The starting design is a 92-residue helical minibinder that lays its second and third helices against the strands and neighbouring loops of a bacterial cupin domain protein.

Target sequence: MSKHKTMTDRQQIAADWAARGFSCELWTDPPGQRWEGFTHATDEVVIVLEGEMEFEVEGQVHHPQPGEELFIPAGASHSARNIGGQTARWLYGYGAGHEE

Starting binder sequence: SLSEREFRAFLAFLREVQELARAQREDSAHRDMFEQMVEQLEEAGPEGISRRTVRIWLEYAGKYLRRLARRGVPGADRLLREADRLERELFQ

Structure prediction before any mutation:
């Protein structure tokens, strides 16, 4: 009972992100999947739901715990890597872009 | 969210980028990335992807295609023109 938080958290995270102006999309990566060299004009938030992920933001490496939000500022160069031995599940959200 | 027509056009574009990326033997990261983009888009459908994500993926694909075009990879220039057309159609 007291440990019921992770998967029901997707709906709660999506609602929180929407209230803050962020989209929310689920992503799944097989072991070893890499997302290298992203930059974009909007802020980004990520939360790992399951598995072990490494995020590199402006050359700084982060290993957020499941449920821990990582903020990636607009324009920051970043990469995401599944460094675990299992499928990773994570959420990403983008803020309002330059269309504002 | 995308209309059905917009979704099919974007998905068709990503599938062509995936095909081109598959031929690039020394860049497994980009091969795997575009394969995952296509797979996730197919699963999500037009209602399951935000227009913000579509724009970012188009921009990312464009950067990738420009790099391939500078290396003389056949087909990269045509797909780059397709990416520009989709950007105009979806966001202008």
């Amino acid at each position: 009972m007291s440990k019921h938080k992770t998967m029901t958290d997707r709906q709660q995270i999506a609602a929180d992100w929407a209230a803050r102006g962020f989209s929310c999309e689920l992503w799944t990566d097989p072991p070893g999947q890499r997302w290298e060299g992203f930059t974009h004009a909007t802020d980004e938030v990520v939360i790992v739901l399951e598995g072990e992920m490494e995020f590199e933001v402006e050359g700084q490496v982060h290993h957020p715990q499941p449920g821990e939000e990582l903020f990636i500022p607009a324009g920051a160069s970043h990469s995401a890597r599944n460094i675990g031995g299992q499928t990773a599940r994570w959420l990403y959200g983008y803020g309002a872009g330059h269309e504002e | 969210s995308l209309s059905e027509r917009e979704f099919r056009a974007f998905l068709a574009f990503l599938r062509e980028v995936q095909e081109l990326a598959r031929a690039q033997r020394e860049d497994s990261a980009h091969r795997d990335m575009f394969e995952q983009m296509v797979e996730q888009l197919e699963e999500a459908g037009p209602e399951g992807i935000s227009r913000r994500t579509v724009r970012i993926w188009l921009e990312y694909a464009g950067k990738y295609l420009r790099r391939l075009a500078r290396r003389g990879v056949p087909g990269a220039d045509r797909l780059l023109r397709e990416a520009d057309r989709l950007e105009r159609e979806l966001f202008q």

From helix 2, the binder's M33, Q36, M37 and Q40 cover an aromatic patch formed by target W27, W35 and F38. Binder S50, in the connecting loop, hydrogen-bonds to target E25, and helix 3 runs past target Y92, Y94 and H40. All structures and outcomes here are computed predictions, not measurements. Each variant is made from the current lead, initially this design, and compared with it.

Would R52T, R55E and K63A together strengthen the binder's grip? No, the predicted grip is far weaker. R52 hydrogen-bonded to the backbone of target G21, Y94 and G95, R55 grazed target H98 and E99, and K63 hydrogen-bonded to target T39. None of their replacements on helix 3 keeps a steady contact, and the pose shifts. The long, basic side chains probably supplied reach that the shorter ones lack.

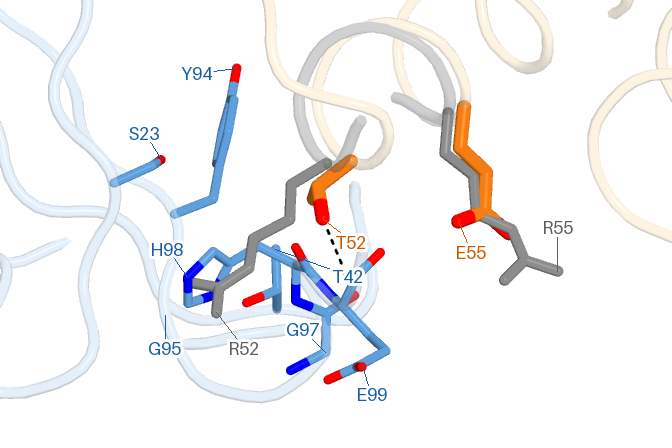
R52T and R55E near target Y94, G95, H98 and E99, with old side chains in gray, new ones in orange and target residues in blue. Dashes in these pictures mark polar contacts in a single prediction; the discussion ignores those that don't recur across predictions.

If the Q40R, Y60R variant were built, would it beat the current lead? Probably not; it is predicted to fall far short. Q40 lay against target W27 and hydrogen-bonded to the T28 backbone, while Y60 rested on target F38 and bonded to the E36 backbone. No reliable pose emerges with the arginines, which may bring too much charge to these aromatic surfaces.

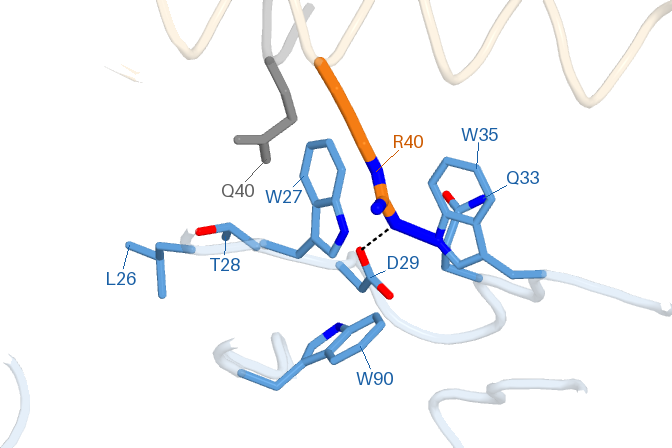
Q40R beside target W27 and T28.

Does S50A with K63Q help, hurt or do neither? It hurts predicted binding badly. S50 hydrogen-bonded to target E25 through both backbone and side chain, whereas alanine, lacking the hydroxyl, only brushes it. Q63 loses lysine's bond to target T39. Either loss could be responsible.

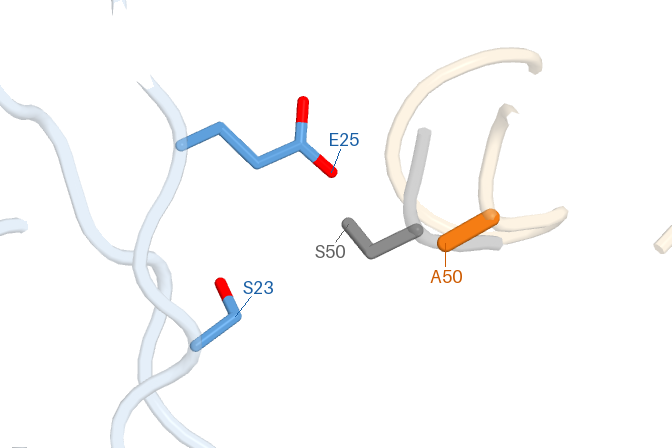
S50A near target S23 and E25.

Does binding drop with Q36E and I49K? Yes, it drops steeply in the prediction. Binder E36 still lies against target W27 and W35, but loses glutamine's hydrogen bond to the T28 backbone and brings a negative charge close to target D29. That repulsion may outweigh the bond that K49, in the binder's loop, gains to the target L26 backbone.

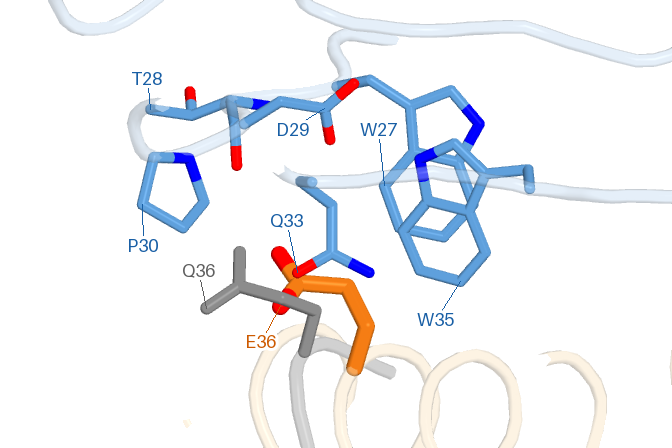
Q36E among target W27, T28, D29 and W35.

Is it true that Q36H and T53K would leave binding unaffected? No, it is expected to fall sharply. The changes replace the glutamine beside target W27 and W35, and the threonine that hydrogen-bonded to target E25 and touched Y92. Lysine could in principle pair with E25, but may be too long here. No dependable pose is found, so this remains a guess.

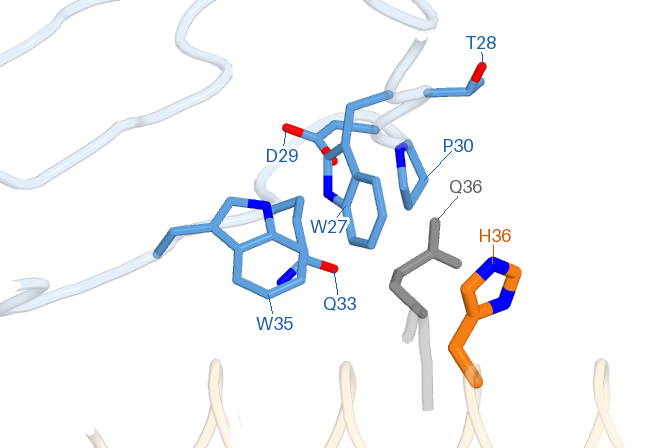
Q36H beside target W27, T28 and W35.

Would Q40F, R52Q and T53N tighten the grip? No, the modelled grip is much weaker, and the binder has no convincing placement. The original residues hydrogen-bonded, respectively, to the target's T28 backbone, its backbone around Y94, and E25. Phenylalanine has no side-chain donor, and the two amides differ in reach from the residues they replace, so several anchors may fail at once.

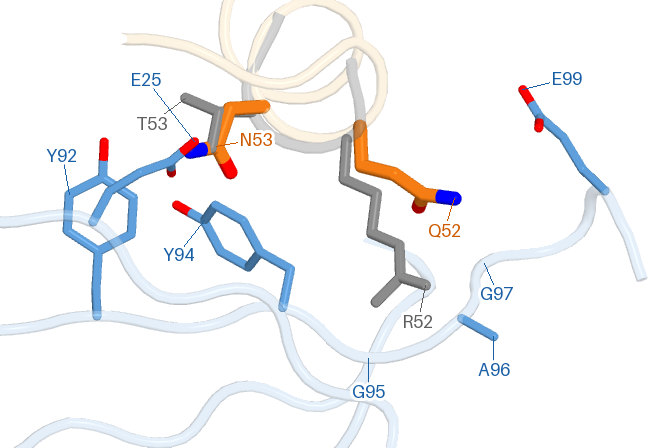
R52Q and T53N near target E25, Y92, Y94 and G95, with the variant laid onto the earlier design's pose.

Would a variant carrying E4Q, S28A and A29Q outdo the current lead? Most likely, yes: it is predicted to bind better and becomes the lead. Binder positions 4 and 28 make no steady target contact before or after. A29, on helix 2, only skimmed target R34 and E36, but glutamine reaches W35, E36 and F38 and hydrogen-bonds to the E36 backbone. Binder D32 also gains contact with target W35, and M33 with W27. Q29 is the likeliest contributor, though it is not tested alone.

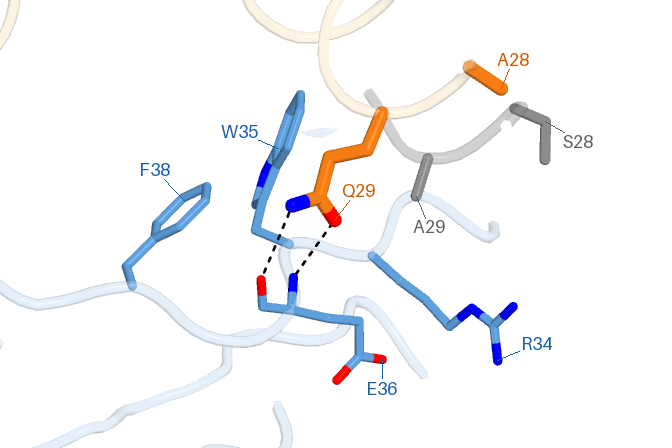
A29Q and S28A near target R34, W35, E36 and F38.

How do Q29E and I56F rate: helpful, harmful or neutral? They are very harmful to predicted binding, leaving no trustworthy pose. Glutamate lacks Q29's side-chain donor and would put a negative charge near target E36. On helix 3, phenylalanine may crowd the spot that I56 filled against target H40 and Y94.

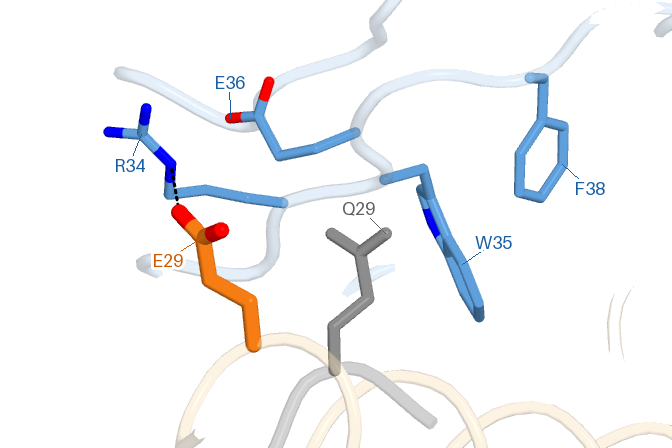
Q29E beside target W35, E36 and F38.

Do D32E, Q40M and R55F lower binding? Yes, the computed drop is large. Binder E32 loses aspartate's hydrogen bond to target Q33 and its contact with W35. M40 still touches target W27 but gives up the bond to the T28 backbone, and F55 trades contact with target H98 for a graze of E99. Binder Q29 also loses its hold on target W35, F38 and the E36 backbone. A new salt bridge from binder R52 to target E99 apparently cannot compensate for this loosening of helix 2.

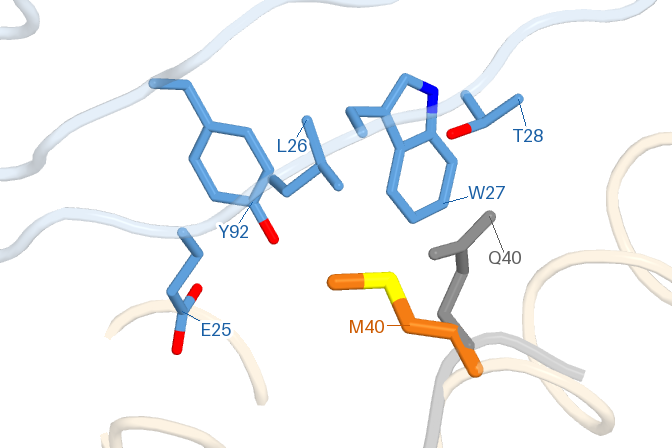
Q40M near target L26, W27 and T28.

Would binding be unaffected by Q29A and I56M? No, it is predicted to fall. The binder takes a different pose: position 29 moves from target W35, E36 and F38 to H40, T42 and Y94, while position 56 moves from target H40 and Y94 to W27, Q33 and W35. The two roughly trade places, suggesting that the previous pair helped set the binder's orientation.

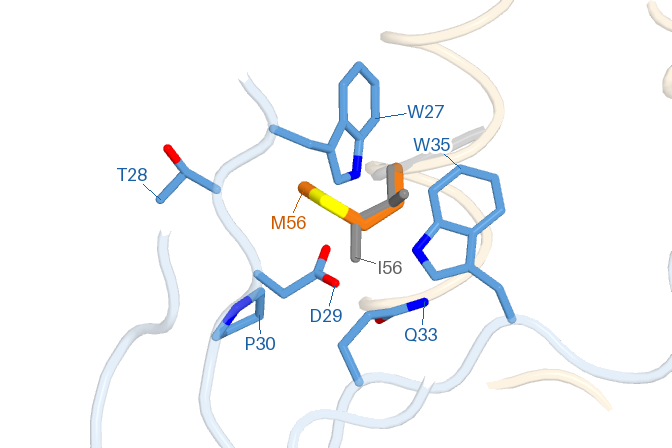
I56M near target W27, Q33 and W35, with the old binder laid onto the new pose.

Would Q36M, M37V and I49Y strengthen the grip? No, they weaken it in the prediction. V37 and Y49 sit more closely on target W27 and E25, respectively, than their predecessors did, and M36 lies across target W27, P30, Q33 and W35. However, Q36's hydrogen bonds to target D29 and the T28 backbone disappear, and the extra packing seems not to repay that loss.

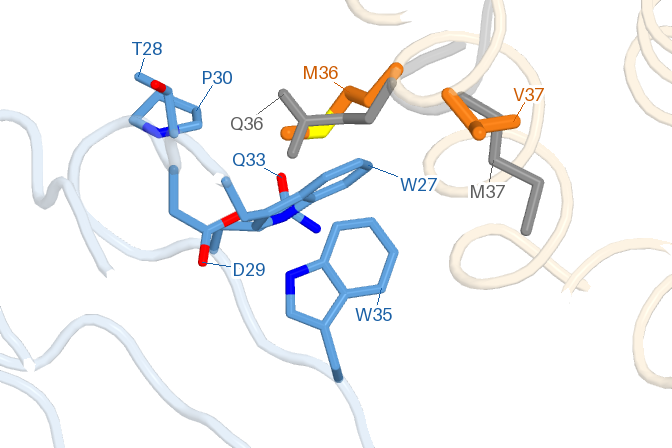
Q36M and M37V near target W27, P30, Q33 and W35.

If built, would the M33W, Q40Y, W57M variant beat the current lead? Probably not; it is expected to trail far behind, with no settled pose. All three original residues touched target W27, and M33 also lay against W35 and F38. Adding large rings to helix 2 may overfill a surface already lined with the target's own.

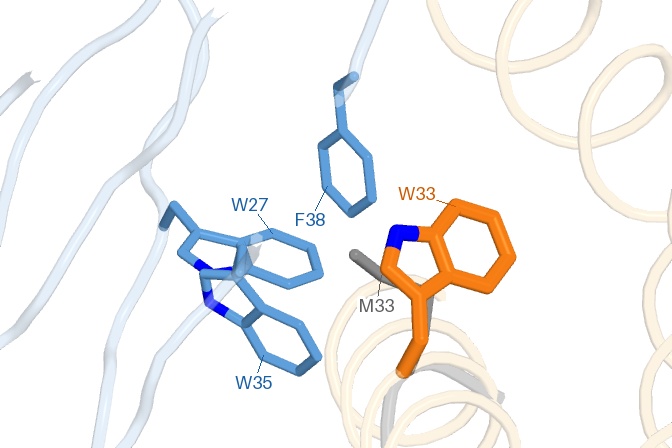
M33W beside target W27, W35 and F38, with the variant laid onto the earlier design's pose.

Do M37Q and R52E help, hurt or make no difference? They greatly hurt modelled binding. R52 bonded to the backbone of target G21 and Y94 and lay along Y94, G95 and A96. Glutamate cannot donate those bonds. In a different pose it merely grazes target T87, while Q37 meets target W35 where M37 had skimmed W27. Losing the arginine is the more plausible cause.

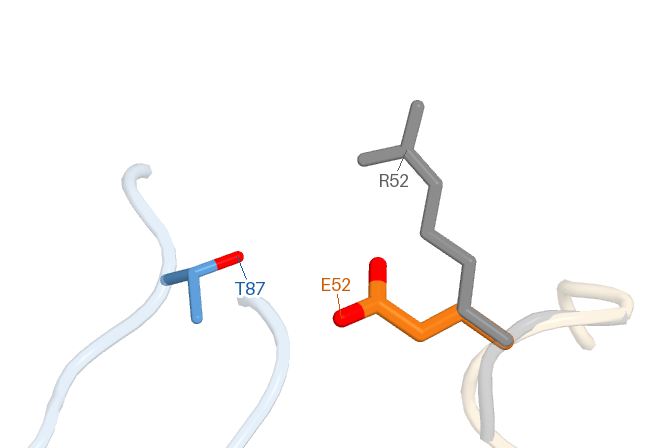
R52E near target T87, with the old binder laid onto the new pose.

Does binding drop with Q29N and Q36H? Yes, it is predicted to drop a long way. The shorter N29 keeps the bond to the target E36 backbone but no longer reaches W35 or F38. H36 stays against target W27 and W35 without glutamine's bonds to T28 and D29, and binder D32 slips off W35. Glutamine's length and flexible amide may matter at either position.

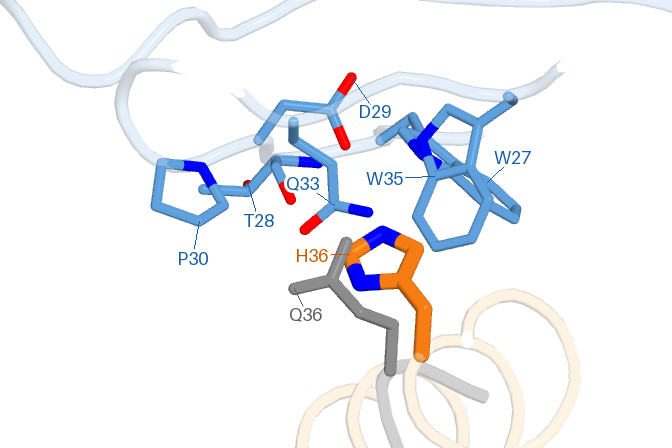
Q36H near target W27, T28, D29 and W35.

Is it true that M33L and I56V would leave binding unchanged? No, predicted binding rises, and this variant becomes the lead. L33 keeps methionine's contacts with target W27, W35 and F38, and V56 keeps isoleucine's with H40 and Y94. Binder E59 and Y60 now touch target H40, and E59 bonds to the A41 backbone, although binder Q29 and Q36 leave W35. The more compact side chains may let helix 3 settle closer.

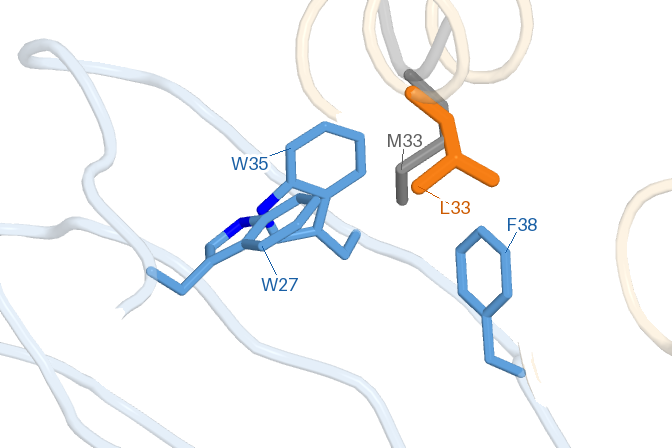
M33L among target W27, W35 and F38.

Would W57H and Y60M strengthen the grip? Yes, the computed grip improves, and both changes are kept. W57 made only glancing contact with target W27 and Y92, whereas the smaller, polar histidine hydrogen-bonds to Y92. M60 keeps tyrosine's contact with target F38 but leaves H40, and binder S50 loses its side-chain bond to target E25. The new bond to Y92 may explain the gain, but neither change is isolated.

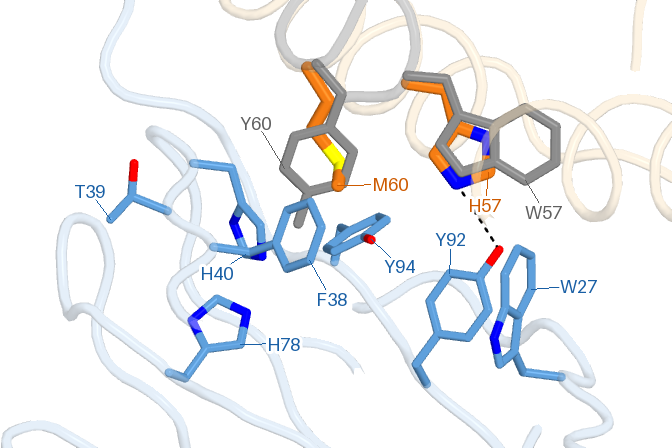
Y60M and W57H near target W27, F38, H40 and Y92.

This variant is the best overall. It carries E4Q, S28A, A29Q, M33L, I56V, W57H and Y60M, has a confidently modelled interface, and is predicted to bind far better than the starting design.

Final binder sequence: SLSQREFRAFLAFLREVQELARAQREDAQHRDLFEQMVEQLEEAGPEGISRRTVRVHLEMAGKYLRRLARRGVPGADRLLREADRLERELFQ

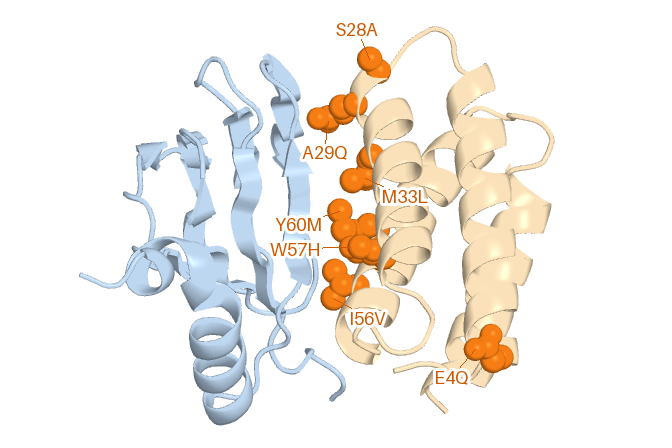
The final complex, with the target in pale blue, the binder in pale orange and side chains that differ from the start as orange spheres.

Against this target, the predictions favor moderately sized hydrophobic side chains on its exposed rings: leucine at binder position 33 against W27, W35 and F38, valine at 56 against H40 and Y94, and methionine at 60 against F38.

Around these, they favor polar groups with the reach to hydrogen-bond. On helix 2, binder Q29 meets the target E36 backbone, D32 meets Q33, and Q40 meets Y92 and the L26 backbone, with Q36 resting on W27. The binder's S50 backbone and T53 hold target E25. On helix 3, R52 bonds to the target G21 backbone and lies along Y94 to A96, H57 bonds to Y92, E59 to the A41 backbone, and K63 to T39.

The predictions disfavor replacing R52 or K63, acids at binder positions 29 and 36 near target E36 and D29, larger rings at 33, 40 and 56, and swapping the glutamines at 36 and 40 for greasier residues. Because every variant combines changes, these preferences are inferred from groups of changes rather than established one residue at a time.